# Interface mutations in a nanobody against a ubiquitin Mut7-C domain-containing protein

Target, a ubiquitin Mut7-C domain-containing protein from Pseudomonadota: MRITFKLFATLTDYLPADARRSNQLSLEVSPDAPISQIIEPFGLPPKLVHLVLVNGKYVEPDKRMSTTLSEGDVLAIWPPIAGG

Starting nanobody: QVQLVESGGGLVQAGGSLRLSCAASGRTSSIKNVGWFRQAPGKEREIVGAISLSSGVIYYADSVRGRVTISRDYAQNTVYLQMNSLKPEDTAVYYCAAGTQNNLVGFDLPDAYIYWGQGTQVTVSS

Backbone model:
């Protein structure tokens, strides 16, 4: 199953070099893989995983371990914008 | 402690297909990810794709996206690179590489990988 994975702001540092300018990359994932499993290999600091969106729709933290995606979905992650 | 052996390279016409294999032996339980790289004459080694063995997440470089598939055979400790719609610019030595880190930070870079195969030549003629 193919998805588009986007990381915004300071999270773009966790993308491969080729993907940093576009802030996205294409991933192949298992249809059974929840969001938490999909993002785990990227080593994102938990404090920076603030907004998690599937096709623009917010996914609450307690649902990220059980929410799966569909073919062509866009998974996007934003850090805290006012983070300091 | 881990040995990687690539196979499946050869000469193919443009538009053709090849399946490369990366067979692992030794202490294979320590391997957490596998990357496929290629190096054309006069160019730097570049990522083709990578798989996280724990999560099953697979990445493909833009230059090959839509034309390659990475898969694994759990029973044979083998990772495959299926290449379709091959172009002359795909001509290169293809390497598989394995890392032991739990995450894929820097997985597009050769330095993230500890074990390397000998390479297999892929030549695509027009």
């Amino acid at each position: 199953m193919r998805i588009t994975f986007k990381l915004f702001a300071t999270l773009t540092d966790y993308l491969p070099a080729d993907a940093r300018r576009s802030n996205q990359l294409s991933l192949e994932v298992s249809p059974d893989a929840p969001i938490s499993q999909i993002i785990e290999p990227f080593g994102l600091p938990p404090k920076l995983v603030h907004l998690v969106l599937v096709n623009g729709k917010y996914v609450e933290p307690d649902k990220r371990m059980s929410t799966t995606l569909s073919e062509g979905d866009v998974l996007a992650i934003w850090p805290p914008i006012a983070g300091g | 402690q881990v040995q990687l052996v690539e196979s499946g390279g050869g000469l193919v016409q443009a538009g053709g297909s090849l399946r490369l294999s990366c067979a692992a032996s030794g202490r294979t339980s320590s391997i957490k990810n596998v990357g496929w790289f290629r190096q054309a004459p006069g160019k730097e080694r570049e990522i083709v794709g990578a798989i996280s063995l724990s999560s099953g997440v697979i990445y493909y470089a833009d230059s090959v996206r839509g034309r390659v598939t990475i898969s694994r055979d759990y029973a044979q400790n083998t990772v495959y690179l299926q290449m379709n719609s091959l172009k002359p610019e795909d001509t290169a030595v293809y390497y598989c590489a394995a890392g032991t880190q739990n995450n894929l930070v820097g997985f597009d870079l050769p330095d993230a990988y500890i074990y390397w195969g000998q390479g297999t030549q892929v030549t695509v003629s027009s």

Numbering is sequential along each chain. Every residue named here below position 50 is the target's, and every one above it is the binder's. The site spans a helix (Gln37 to Phe42), a strand (Leu25 to Val29) and a loop around Pro16. Initially, the binder's CDR2 covers the helix and strand, while CDR3 reaches Pro41 and Pro16.

All structures and binding outcomes are computed, not measured. Each candidate is built on and compared with the reference, the best design so far.

## 1. Positions 52, 55 and 57

Relative to the reference, aspartate in place of Ser52, proline in place of Ser55 and tyrosine in place of Val57 greatly weaken the predicted association. All three original residues rest against target Pro41, with Val57 also meeting Leu27 and Ile38. Tyrosine may crowd this patch, but no reliable complex emerges to show it.

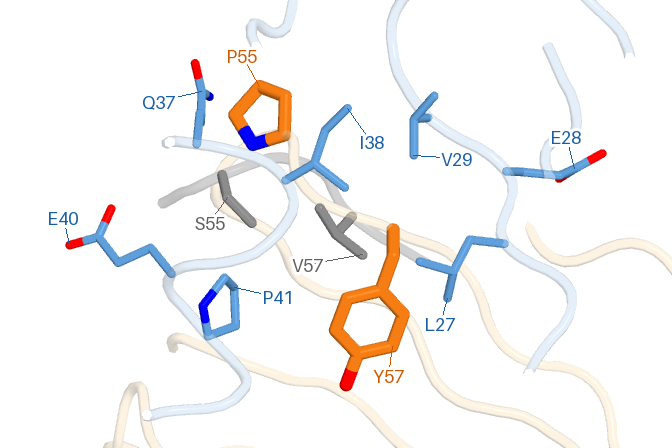
Tyrosine in place of Val57 and proline in place of Ser55 (old side chains gray, new orange), near target Leu27, Ile38 and Pro41 (blue). These views use one predicted model apiece and draw its polar contacts as dashes; a bond that most other predictions lack is treated as absent in the text.

## 2. Positions 103, 104 and 105

With serine in place of Asn103, phenylalanine in place of Leu104 and leucine in place of Val105, predicted binding holds. Phe104 keeps the backbone hydrogen bond to target Pro41 and reaches Phe42. Perhaps offsetting this, Ser103 only grazes Pro41 and Asp108 loses its bond to Ala17. The reference stands.

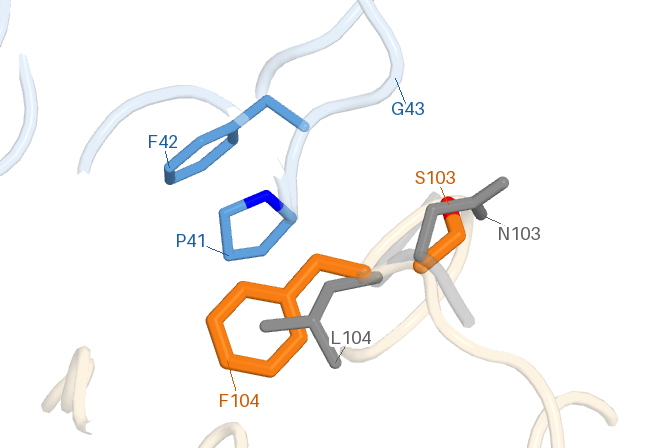
Phenylalanine in place of Leu104 and serine in place of Asn103, near target Pro41 and Phe42.

## 3. Positions 57, 102 and 105

This candidate has phenylalanine in place of Val57, tyrosine in place of Asn102 and methionine in place of Val105, and its modelled binding is far weaker. It cannot be placed reliably on the target. Only Val57 had substantial contacts, so an oversized ring there is a plausible cause.

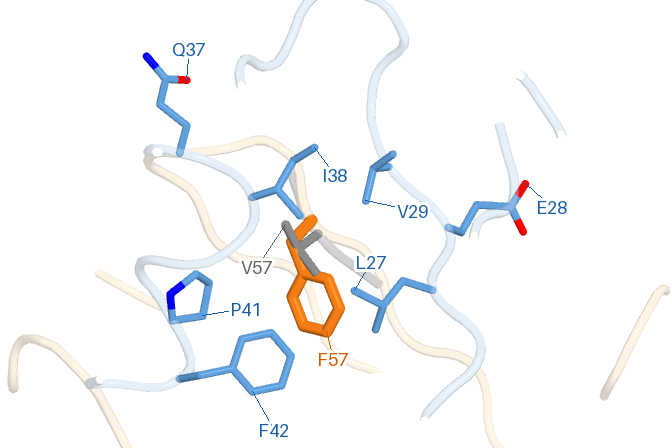
Phenylalanine in place of Val57, near target Leu27, Ile38 and Pro41.

## 4. Positions 55 and 107

Set against the reference, arginine in place of Ser55 with tyrosine in place of Phe107 gives inferior predicted binding. Arg55 forms a salt bridge with target Glu40 but loses the backbone hydrogen bond to Gln37. Tyr107 keeps Pro16 and adds Phe42, yet the new contacts bring no net benefit.

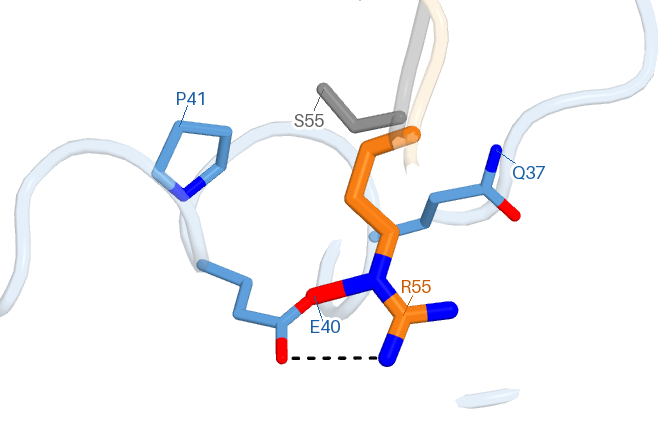
Arginine in place of Ser55, near target Gln37, Glu40 and Pro41.

## 5. Positions 55, 56 and 107

Arginine in place of Ser55, glutamate in place of Gly56 and leucine in place of Phe107 make a poorer predicted binder. Here Arg55 pairs with target Glu40 and keeps the Gln37 bond, while Leu107 retains Pro16. Glu56 brushes Glu28, so repulsion may contribute, as may the cost of immobilizing arginine.

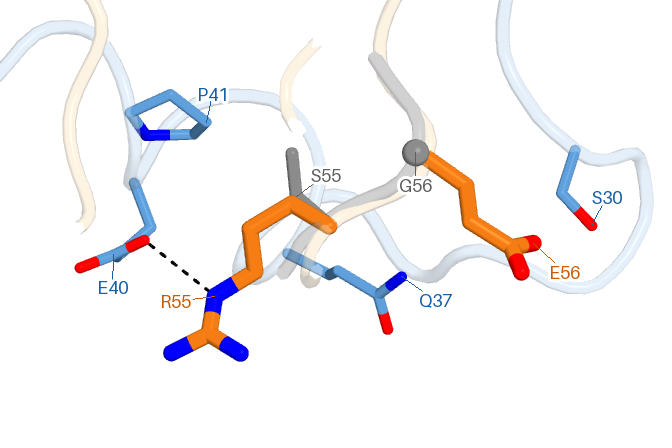
Arginine in place of Ser55 and glutamate in place of Gly56, near target Ser30, Gln37 and Glu40.

## 6. Positions 56, 57 and 104

Introduced into the reference, serine in place of both Gly56 and Val57 and tyrosine in place of Leu104 produce a large loss in computed binding. The binder's placement becomes uncertain. Small, polar serine probably cannot replace valine against the hydrophobic target residues Leu27, Ile38 and Pro41.

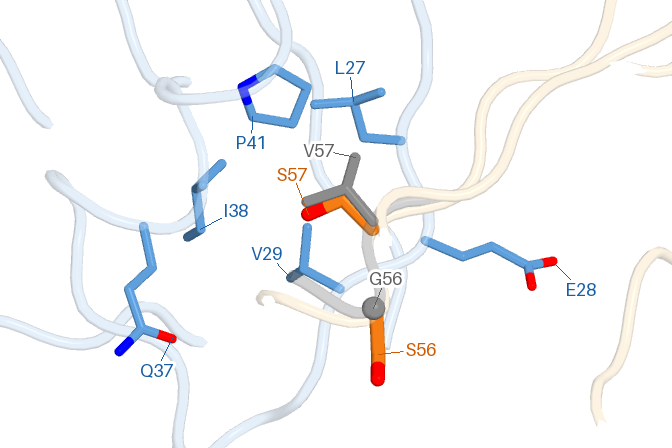
Serine in place of Val57 and Gly56, near target Leu27, Glu28 and Ile38.

## 7. Positions 102 and 104

Serine in place of Asn102 and glutamate in place of Leu104 sharply weaken the predicted association, leaving no dependable complex. Asn102 only skimmed target Glu40, whereas Leu104 lay against Pro41. A carboxylate may be poorly suited to that nonpolar ring.

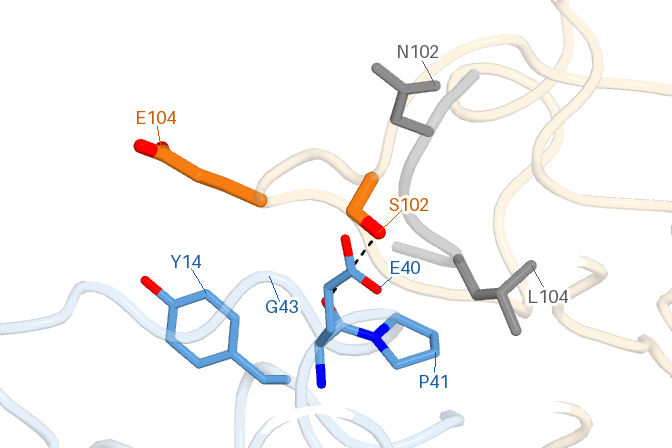
Serine in place of Asn102 and glutamate in place of Leu104, near target Glu40 and Pro41.

## 8. Positions 58, 102 and 108

With methionine in place of Ile58, serine in place of Asn102 and asparagine in place of Asp108, modelled binding holds, and the reference is kept. Met58 preserves the backbone pairing with target Glu28. Asn108 leaves Pro16 and Ala17 for Phe42, and the backbone bond to Pro41 passes from Leu104 to Phe107. Tolerance of Ser102 here implicates Glu104 in candidate 7.

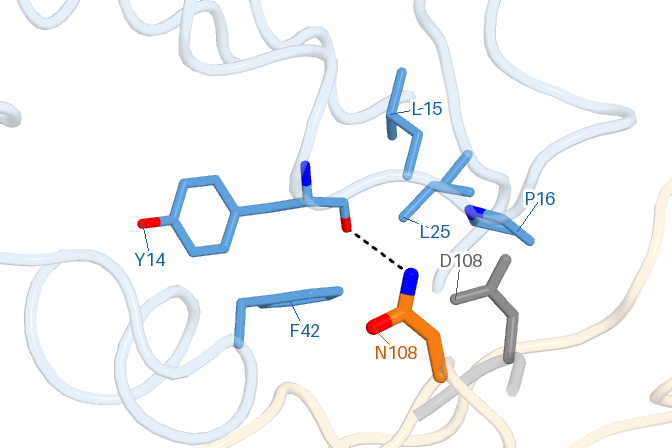
Asparagine in place of Asp108, near target Pro16 and Phe42, with the old binder overlaid on the new pose.

## 9. Positions 103, 106 and 108

The candidate assessed has isoleucine in place of Asn103, leucine in place of Gly106 and asparagine in place of Asp108, and its predicted binding is weaker. Position 103 loosens from target Pro41, position 108 loses its Ala17 bond, and Leu106 finds no stable partner. New contacts elsewhere, including Ser54 with Glu40, apparently do not compensate.

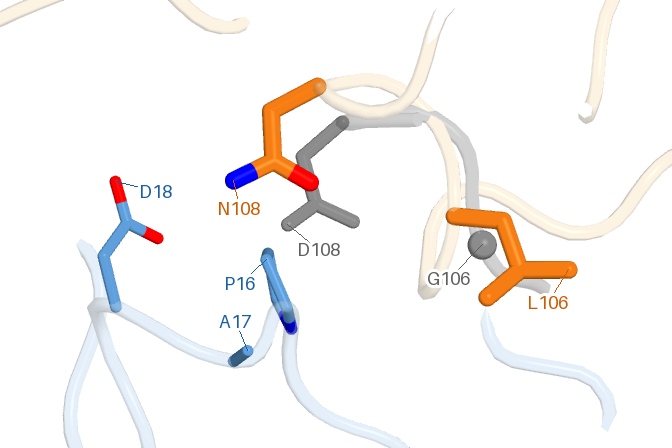
Asparagine in place of Asp108 and leucine in place of Gly106, with target Pro16, Ala17 and Asp18.

## 10. Positions 56 and 108

Set against the reference, glutamine in place of Gly56 with asparagine in place of Asp108 gives superior predicted binding. Gln56 lightly touches target Glu28 to Ser30. Asn108 trades Pro16 and Ala17 for Phe42 and a hydrogen bond to the Tyr14 backbone, a setting that may suit a neutral amide. Binder Tyr60 gains a backbone bond with Ser26, although Leu104 releases Pro41. Neither mutation is isolated, and both are carried forward.

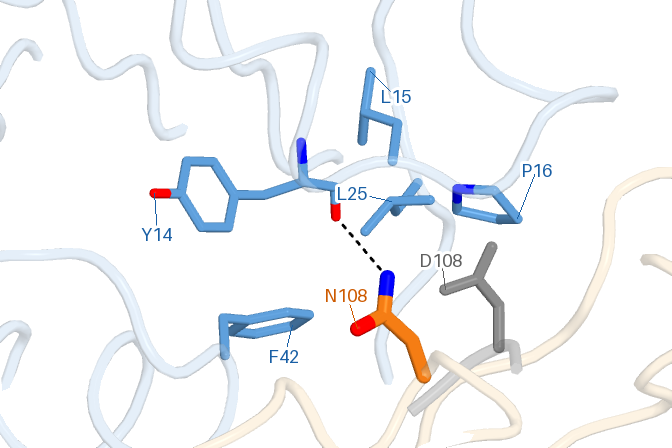
Asparagine in place of Asp108, near target Tyr14 and Phe42, with the old binder overlaid on the new pose.

## 11. Positions 52 and 109

Aspartate in place of Ser52 and arginine in place of Leu109 make a much poorer predicted binder. Arg109 gives up leucine's contact with target Pro16, and Tyr60 loses its Ser26 bond. Asp52 still meets Pro41, where burying a charge may be costly, consistent with candidate 1.

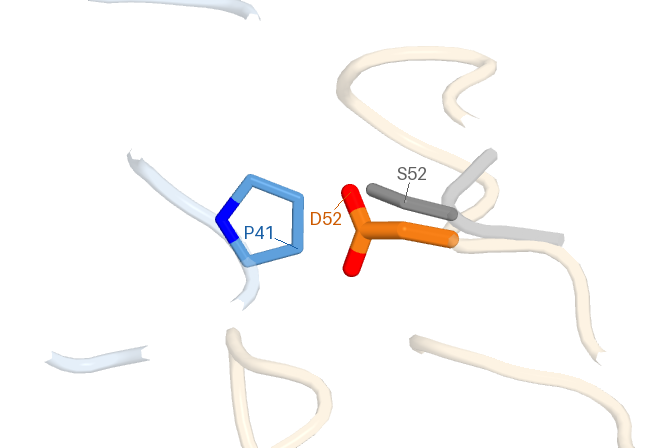
Aspartate in place of Ser52, beside target Pro41.

## 12. Positions 102, 104 and 110

Introduced into the reference, aspartate in place of both Asn102 and Pro110 and methionine in place of Leu104 produce a gain in computed binding. The binder shifts, engaging two previously idle positions. Flexible, nonpolar Met104 lies against target Pro41 and Phe42 and forms a backbone bond with Pro41. Asp102 meets Glu40 and Pro41, despite the like charge of Glu40, and makes a backbone bond with Gly43. Position 110 remains out of contact. All three mutations join the reference.

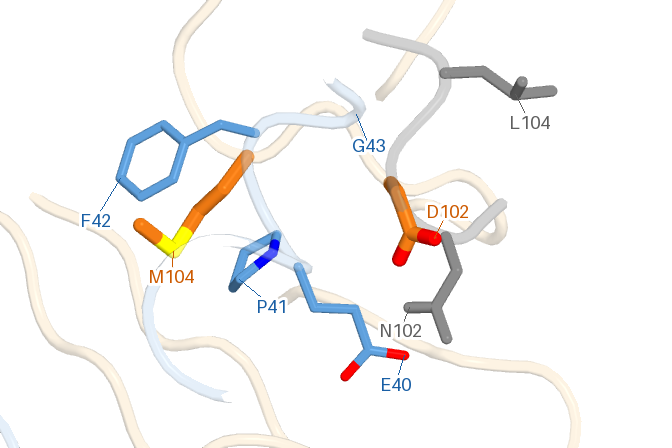
Aspartate in place of Asn102 and methionine in place of Leu104, near target Glu40 to Gly43, with the old binder overlaid on the new pose.

## 13. Positions 59 and 100

Relative to the reference, isoleucine in place of Tyr59 and serine in place of Thr100 weaken the predicted association. The smaller Ile59 keeps target Leu25 but loses Pro16. Position 100 has no lasting contact either way, yet Asp102 and Asn103 lose backbone bonds to Gly43 and Pro41, suggesting that CDR3 rearranges.

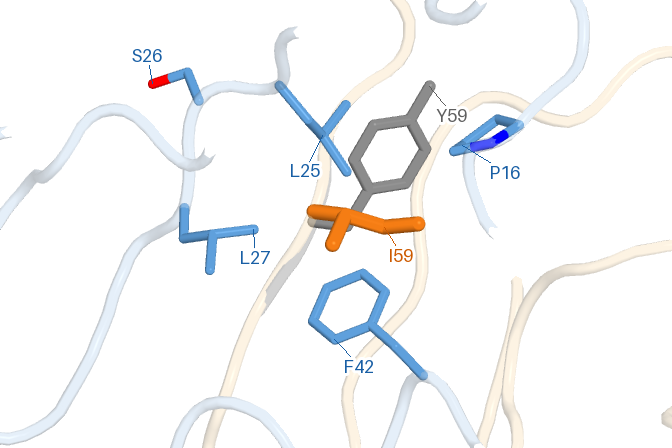
Isoleucine in place of Tyr59, near target Pro16 and Leu25.

## 14. Positions 55 and 106

With histidine in place of Ser55 and arginine in place of Gly106, predicted binding holds. His55 exchanges a hydrogen bond to target Gln37 for one to Glu40. Arg106 settles against Tyr14, which glycine only grazed, while Phe107 loses Asp13 and Tyr14. These trades seem to cancel, and neither mutation is kept.

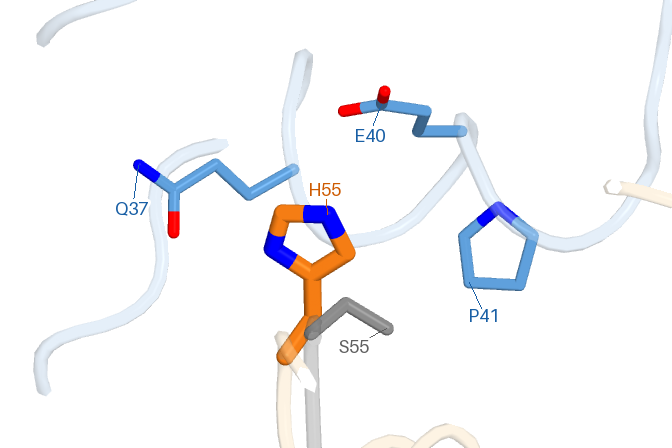
Histidine in place of Ser55, near target Gln37, Glu40 and Pro41.

## 15. Positions 59, 100 and 106

This candidate carries isoleucine in place of Tyr59, serine in place of Thr100 and leucine in place of Gly106, and its modelled binding is far weaker. Ile59 meets target Leu25, Leu27 and Phe42, but the same backbone bonds disappear as in candidate 13. Leu106 loses glycine's faint contacts around Tyr14 and may restrict the loop in this combination.

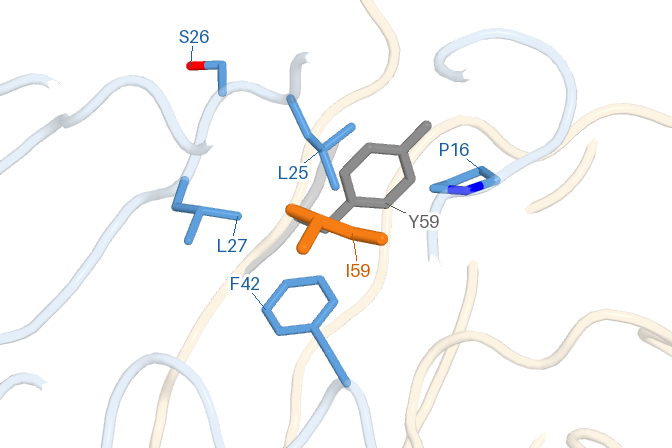
Isoleucine in place of Tyr59, near target Leu25, Leu27 and Phe42.

## 16. Positions 59, 106 and 109

Set against the reference, isoleucine in place of Tyr59, leucine in place of Gly106 and glutamate in place of Leu109 give superior predicted binding. Ile59 again leaves target Pro16 and covers the hydrophobic Leu25, Leu27 and Phe42. Binder Val57 gains Phe42, Val105 gains Tyr14 and Phe107 gains Pro16, while Asp102 loosens from Glu40 and Gly43. Only positions 100 and 109 differ from candidate 15, and neither steadily touches the target, so direct contacts do not explain the reversal. All three mutations are kept.

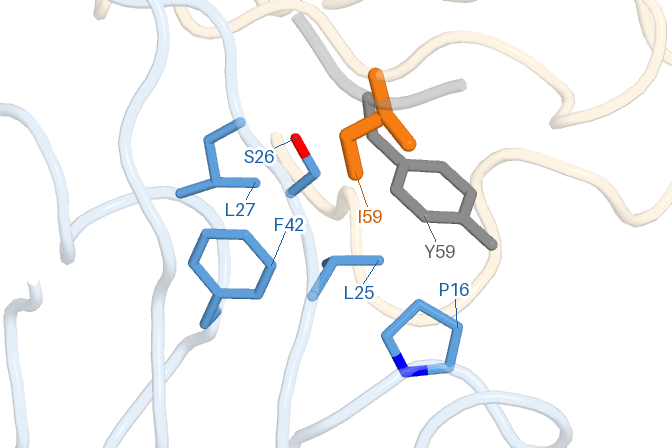
Isoleucine in place of Tyr59, with target Pro16, Leu25, Leu27 and Phe42.

## The resulting design and the target's preferences

Candidate 16 is the best overall: QVQLVESGGGLVQAGGSLRLSCAASGRTSSIKNVGWFRQAPGKEREIVGAISLSSQVIIYADSVRGRVTISRDYAQNTVYLQMNSLKPEDTAVYYCAAGTQDNMVLFNEDDAYIYWGQGTQVTVSS

It differs from the start at Gln56, Ile59, Asp102, Met104, Leu106, Asn108, Glu109 and Asp110. Its interface is modelled with confidence, and its predicted binding is far stronger than the starting nanobody's.

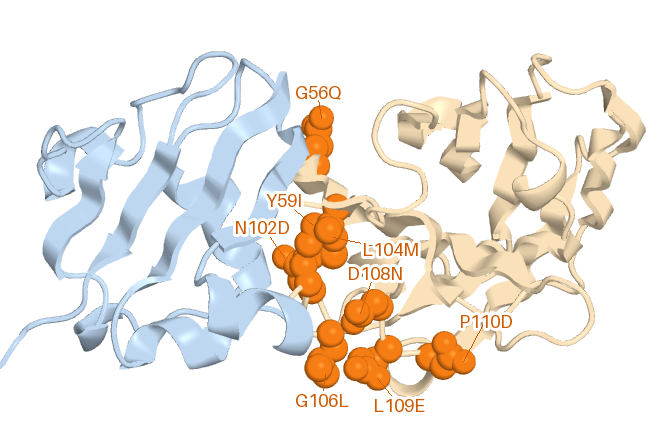
The final complex, with the target pale blue, the binder pale orange and mutated side chains as orange spheres.

Because mutations came in groups, preferences at single positions remain inferences. The predictions favor nonpolar cover over target Pro41, Phe42, Leu25 and Leu27, supplied by a compact valine at binder position 57, methionine at 104 and, in a suitable context, isoleucine at 59. Hydrophobic Val105 and Phe107 extend that cover to target Tyr14 and Pro16. Small serines at 52 and 55 suit the helix, and hydrogen bonds tie Ser55 to Gln37, Ile58 and Tyr60 to Glu28, and Met104 to Pro41.

The predictions disfavor combinations containing an aromatic residue or serine at 57, an acidic residue at 52 or 104, arginine at 55, or serine in place of Thr100.